# Fitting a nanobody to a NifU C-terminal domain

The starting design is a 119-residue nanobody (VHH) that lies against helices and a loop of the NIF system FeS cluster assembly NifU C-terminal domain-containing protein from Microbacterium. The target sequence may represent just one domain of that protein.

Target: MQMMSSLIAEVDAALGGLRTALEAGGYGLSVDDVQPDGTVQLAVTAGSEACEECVMPDDMLVLMAERAISERGLALGGVQLRKDWPGK

Starting design: QVKLEESGGGLVQAGRSLRLSCAASEHIRNFEFIGWFRQAPGKERESVAVIISDDGYISYADSVKGRFTISRDNAKKTLYLQMNSLKPEDTAVYYCAALIIDRGPYLSWGQGTQVTVSS

A model of the two together, with the target as the first chain:
């Protein structure tokens, strides 16, 4: 039986390019969970050097993540984004 | 530095059409993301229509599907938004925005063009 950690790893790999771009700005991107209905829970974290107002809008992050996951052939139910830094 | 300049906005009656243009300083195919956003008075800026990544995948906001068409002309370095069957709720400042992912997670924005739809 394939474990949920395997699916999380596949989603994580699909997001590699987006993570690299975010890391250049001082942000982190992680996959918290893939829910039974296919919804992907993403977390964006900010380091002490990140510019909170400079990062792309939430709906764009969600759209880019959804597209990256779809391009990898993963038929998932969408993306929910959580931001984990001061003022969010 | 990517420079973006919108044009084609104006005052138009409901049910009519407008075509917006966004002139870019680089070829449109160079962007991992390029698209149109809008902001109505007192509201947050929202995505309208976008072209993403190498395969040219297009996404529309639900409120504009079937009425708006995004397109590009790489030779002219121009992005277009054809807006048909305009409604008063389409009234907003329309912005072009683009991303080159190798340069970080920050969008480049145009200055905006006003679209006003009268009933």
């Amino acid at each position: 039986m394939q474990m949920m950690s395997s699916l999380i790893a596949e989603v994580d790999a699909a997001l590699g390019g987006l993570r690299t771009a975010l890391e250049a700005g001082g942000y982190g991107l992680s996959v918290d969970d893939v829910q039974p209905d296919g919804t992907v829970q993403l977390a964006v974290t900010a380091g002490s050097e990140a510019c909170e107002e400079c990062v792309m809008p939430d709906d764009m992050l969600v759209l880019m993540a959804e597209r990256a996951i779809s391009e990898r052939g993963l038929a998932l139910g969408g993306v929910q984004l959580r931001k984990d830094w001061p003022g969010k | 530095q990517v420079k973006l300049e919108e044009s084609g906005g104006g005052l138009v009656q409901a049910g009519r059409s407008l075509r917006l243009s966004c002139a870019a300083s680089e070829h449109i195919r160079n962007f991992e993301f390029i698209g149109w956003f809008r902001q109505a008075p007192g509201k947050e800026r929202e995505s309208v229509a976008v072209i993403i990544s190498d395969d040219g995948y297009i996404s529309y906001a639900d409120s504009v599907k079937g009425r708006f068409t995004i397109s590009r002309d790489n030779a002219k370095k121009t992005l277009y938004l054809q807006m048909n069957s305009l409604k008063p709720e389409d009234t907003a400042v329309y912005y072009c925005a683009a991303l080159i992912i190798d340069r970080g997670p920050y969008l480049s924005w145009g200055q905006g063009t006003q679209v006003t739809v009268s009933s």

All structures and binding outcomes here come from computation, and none has been measured. Residues are numbered sequentially along each chain, without an antibody numbering scheme.

The binder's Phe33, Ile52 and Leu99 rest on a nonpolar helical patch formed by the target's Met60, Leu63 and Met64. CDR2 also meets the target's Arg67 and Glu71, while CDR3 reaches Ala21 and the loop from Cys54 to Pro57. The framework's Ser47 hydrogen-bonds to the target's Asp59. Each trial is compared with the parent, the best design so far.

## 1. F33Y

What does adding a hydroxyl in CDR1 with F33Y do? The prediction stays about level. Phe33 touches the target's Met60, but the variant has no reliable pose, so the tyrosine's contacts are unknown. The parent stays.

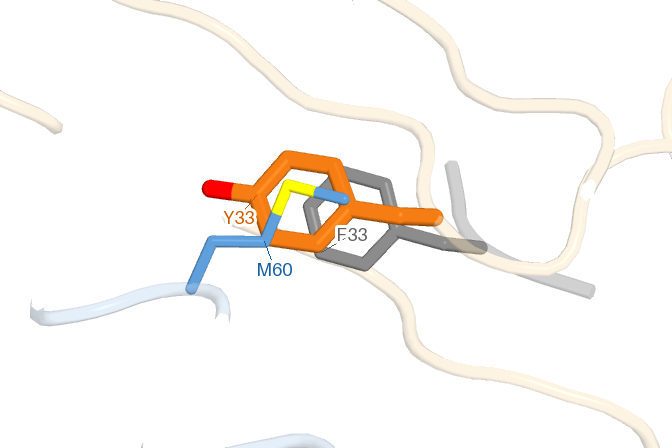
F33Y near the target's Met60, with the old side chain gray, the new one orange and target residues blue. Only one of the repeated predictions is pictured each time, with dashes for its possible hydrogen bonds; some don't hold up in repeat predictions, and the text doesn't count them.

## 2. D55N and Y57I

How do D55N and Y57I fare together in CDR2? Predicted affinity falls, and both are discarded. In the parent, Asp55 forms a salt bridge with the target's Arg67, close to the like-charged Glu71, and Tyr57 lies against that arginine. Losing either the charge or the ring could matter, but the variant cannot be placed confidently.

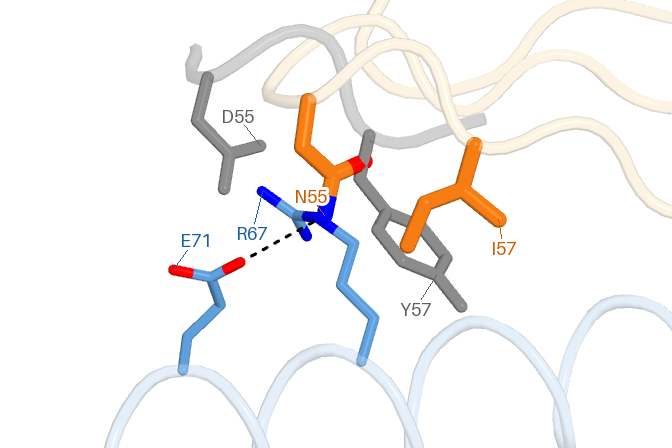
D55N and Y57I with the target's Arg67 and Glu71.

## 3. Y57Q

What happens with Y57Q alone? It comes out behind in the prediction and is dropped. Its pose is uncertain, but glutamine plausibly makes a poor replacement for the broad aromatic face that Tyr57 offers the target's Arg67.

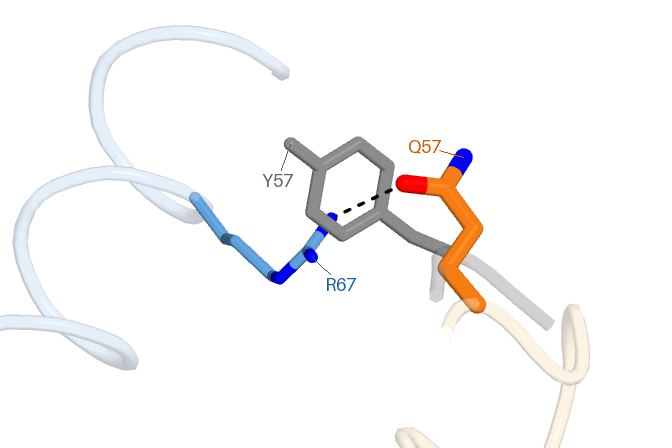
Y57Q beside the target's Arg67.

## 4. I52F

How does a ring introduced into CDR2 by I52F affect the design? Predicted affinity rises sharply, making this the new parent. Ile52 touches only the target's Leu63, whereas Phe52 spans Leu63, Met64 and Arg67. The larger side chain probably covers the helix more fully.

Elsewhere, the binder's Asp54 gains a salt bridge to Arg67, Leu99 reaches the target's Met56, and Tyr106 meets the target's Tyr27.

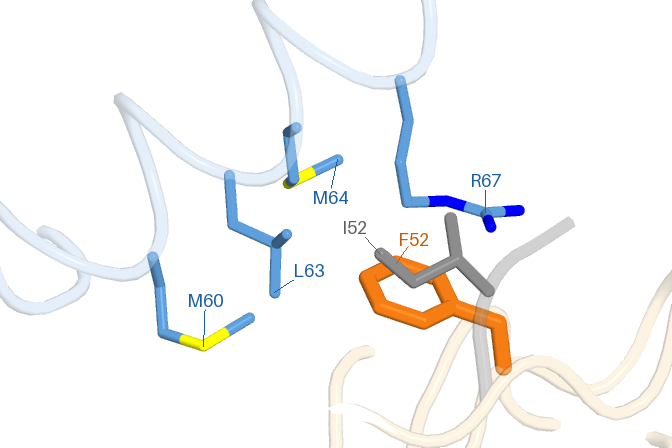
I52F with the target's Met60, Leu63, Met64 and Arg67.

## 5. R103G

What follows from removing a CDR3 side chain with R103G? The variant scores about even with the parent and is not kept. Neither arginine nor glycine makes lasting contact with the target here, which fits the lack of effect.

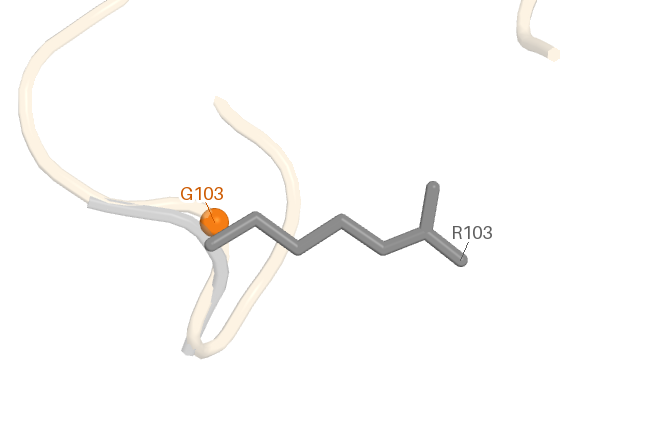
R103G, with no target residue close enough to be drawn.

## 6. F33Y and L99T

Where does F33Y lead when combined with L99T in CDR3? The pair scores below the parent and is set aside. Tyr33 preserves the contacts of Phe33 with the target's Met60 and Met64, but the smaller, polar Thr99 loses leucine's hold on Met56 and Met64. Phe52 also shifts from Met64 to Met60.

L99T is the likelier cause, although F33Y was neutral on a different parent and cannot be cleared entirely.

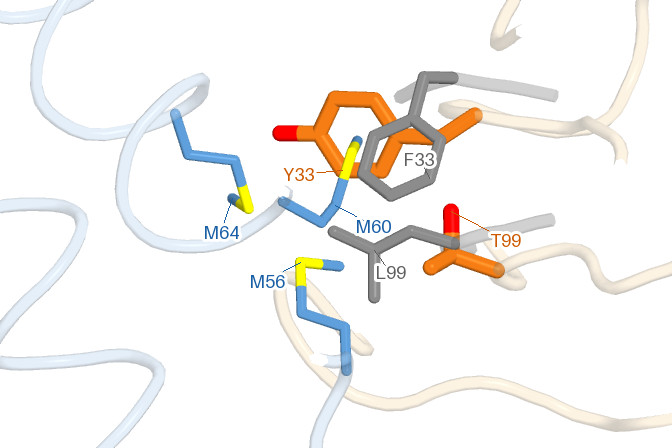
F33Y and L99T with the target's Met56, Met60 and Met64.

## 7. S59I and Y106F

What comes of removing hydroxyls from CDR2 and CDR3 with S59I and Y106F? Predicted affinity falls steeply, so the parent stands. Ile59 settles against the target's Leu63, which serine only grazes. Phe106 keeps most of tyrosine's packing but loses both the hydrogen bond to the backbone of the target's Gly25 and the contact with Tyr27.

That hydroxyl may anchor CDR3, though the substitutions are not separated here.

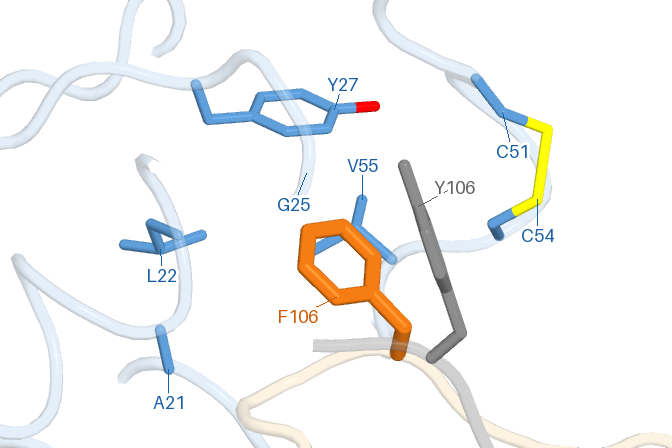
Y106F with target residues including Gly25, Tyr27, Cys54 and Val55.

## 8. L107I

Does moving a side-chain branch in CDR3 with L107I matter? The prediction hardly moves, and leucine stays. Ile107 retains the contact with the target's Met56 and adds Pro57. Either aliphatic shape seems to suit this loop, and the extra contact brings no evident benefit.

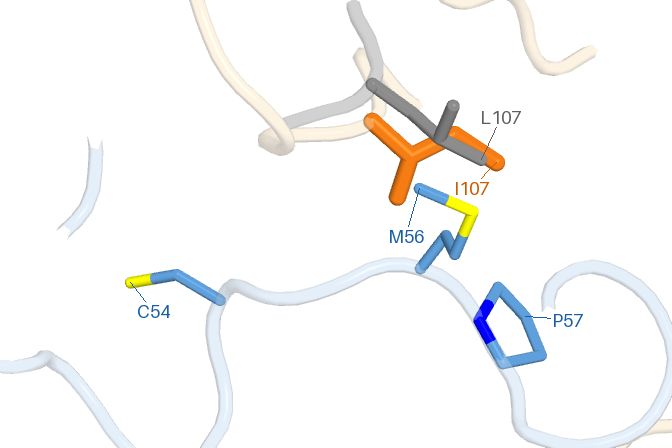
L107I with the target's Cys54, Met56 and Pro57.

## 9. D55Y and L99V

How does the design respond to D55Y with L99V? It comes out far behind in the prediction, and neither is kept. Tyrosine cannot supply Asp55's salt bridge to the target's Arg67, and valine may be too short to reach Met56 and Met64 as Leu99 does. Without a dependable pose or separate variants, either explanation remains possible.

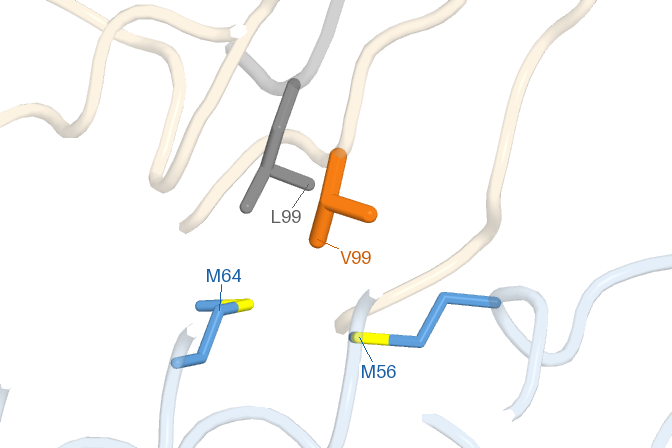
L99V with the target's Met56 and Met64.

## 10. S59F

What does enlarging a CDR2 side chain through S59F do? Predicted affinity is essentially unchanged, and the parent remains. Phe59 rests on the target's Leu63, much as Ile59 does. This tolerance of bulk points toward Y106F as the problem in trial 7, although isoleucine's branched shape could behave differently.

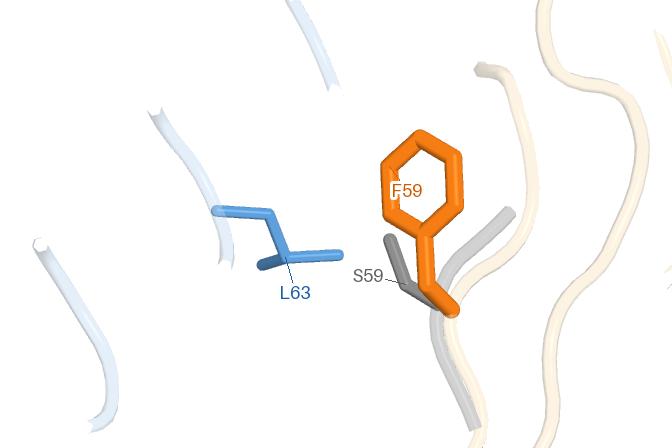
S59F beside the target's Leu63.

## 11. D54G

What is the effect of removing a CDR2 charge with D54G? The two designs score about alike, so aspartate stays. Glycine gives up the salt bridge to the target's Arg67 but also removes a negative charge near Glu71. These effects may cancel, or the neighbouring Asp55 may be partner enough for the arginine.

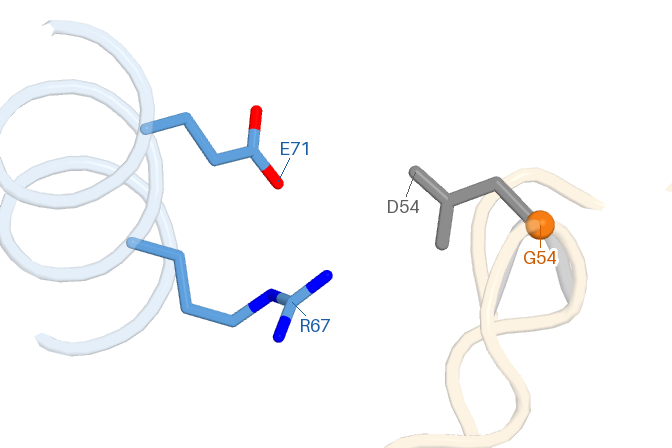
D54G with the target's Arg67 and Glu71.

## 12. L107W

How does the bulkier L107W compare with the parent? It scores below it and is discarded. Trp107 keeps the contact with the target's Met56, and adds packing and a backbone hydrogen bond at Cys54. However, the binder's Pro105 leaves Leu22 and Gly25, and Tyr106 loses its hydrogen bond to Gly25. The large ring appears to gain its contacts by displacing the rest of CDR3.

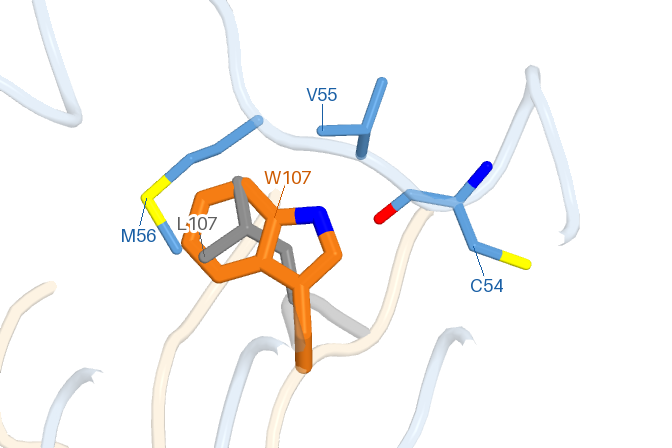
L107W with the target's Cys54, Val55 and Met56, the old binder overlaid on the new pose.

## 13. Y57F

What changes when Y57F removes just a hydroxyl? Predicted affinity holds steady, and the substitution is not adopted. Phe57 lies against the target's Arg67 just as tyrosine does. Together with the setback from glutamine on the earlier parent, this suggests that the ring is the useful part.

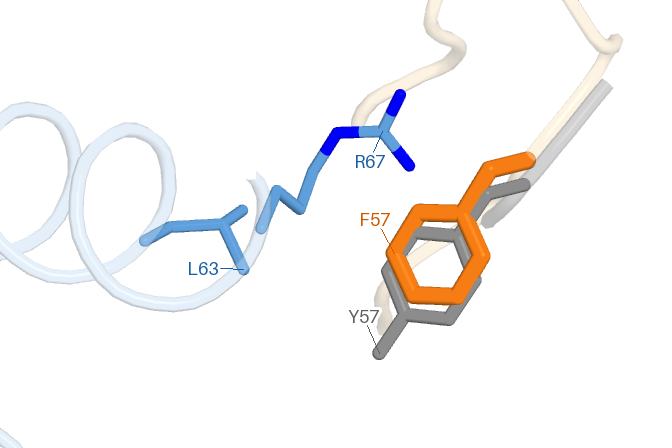
Y57F with the target's Leu63 and Arg67.

## 14. P105Y

What does exchanging a CDR3 proline through P105Y bring? The variant comes out ahead in the prediction and becomes the parent. Pro105 touches the target's Ala21, Leu22, Gly25 and Tyr27, while Tyr105 lies on Thr20 and Ala21. These small helix residues may offer a convenient shelf for a flat ring.

The wider interface shifts too. The binder's Trp109 gains a hydrogen bond to the backbone of Glu53 and Leu107 reaches Val55, while Leu99 leaves Met56 and Phe52 trades Met64 for Met60. The benefit may therefore include a better overall seating.

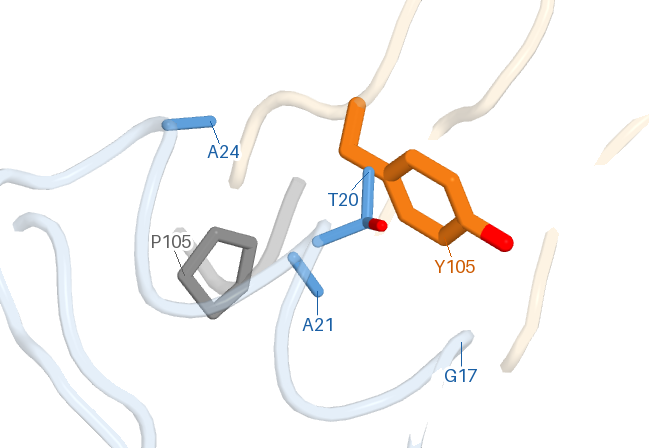
P105Y with the target's Gly17, Thr20, Ala21 and Ala24, the old binder overlaid on the new pose.

## 15. E32L and S53G

How do E32L in CDR1 and S53G in CDR2 work together? Predicted affinity rises, and both are carried forward. Glu32 has no stable target contact, whereas Leu32 meets Met64, extending the nonpolar cover of the helix. Position 53 has no steady contact with either side chain.

Leucine offers the more visible explanation, but glycine could help CDR2 adjust its backbone, so the credit belongs to the pair.

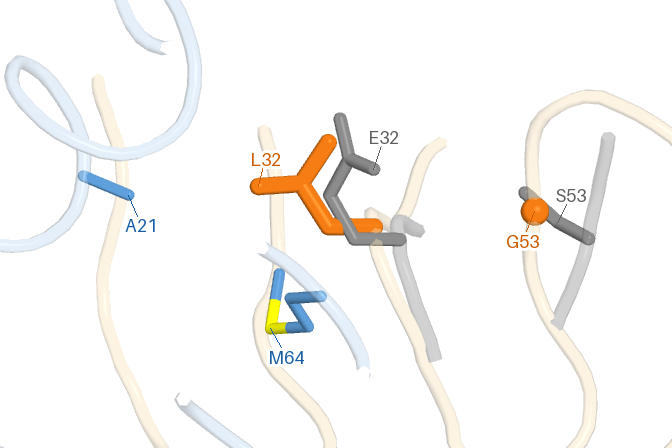
E32L and S53G with the target's Ala21 and Met64.

## 16. Y105P

What happens when Y105P restores proline on this parent? The variant scores below the parent, so tyrosine stays. Pro105 touches the target's Thr20, Ala21 and Ala24, and the binder's Leu99 gains Ala21, but Trp109 no longer rests on Glu53. As in trial 14, the prediction prefers tyrosine even though proline touches more residues, perhaps because of how the surrounding loop sits.

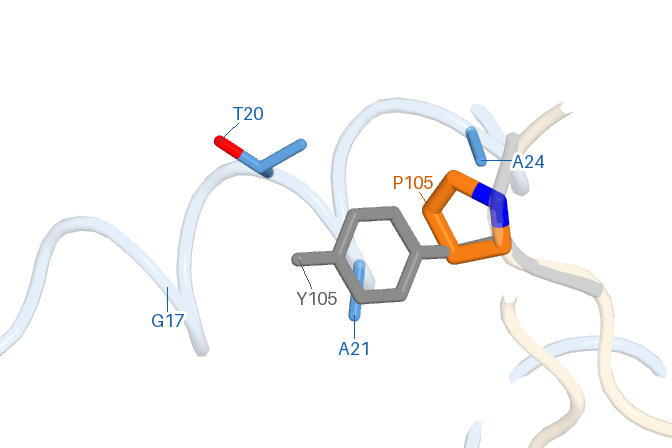
Y105P with the target's Gly17, Thr20, Ala21 and Ala24.

## The best design and what the target favors

The best design comes from trial 15 and carries E32L, I52F, S53G and P105Y. It comes out far ahead of the start in the prediction, with a confidently modelled interface.

Final design: QVKLEESGGGLVQAGRSLRLSCAASEHIRNFLFIGWFRQAPGKERESVAVIFGDDGYISYADSVKGRFTISRDNAKKTLYLQMNSLKPEDTAVYYCAALIIDRGYYLSWGQGTQVTVSS

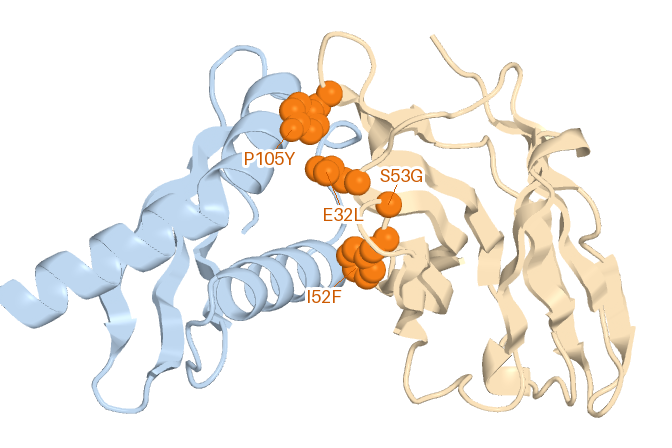
The final complex, with the target pale blue, the binder pale orange and side chains that differ from the start as orange spheres.

The predictions favor nonpolar cover of the target's Met60, Leu63 and Met64, above all from an aromatic binder residue at 52, alongside Phe33 and probably Leu32. For the target's Arg67, they favor a ring at 57 and tentatively Asp55, while Asp54's charge appears dispensable. Tyrosine is preferred to proline at 105, against the target's Thr20 and Ala21, and leucine or isoleucine suits 107, against the Cys54 to Pro57 loop. In the final model, the framework adds hydrogen bonds from Ser47 to the target's Asp59 and from Trp109 to Glu53.

The predictions argue against glutamine at 57 and tryptophan at 107. Shortening Leu99 or removing Tyr106's hydroxyl also looks risky, though that evidence comes only from paired substitutions on an earlier parent. Extra bulk at 59 brings no predicted gain, and new contacts appear worthwhile only when the rest of the binder remains well seated.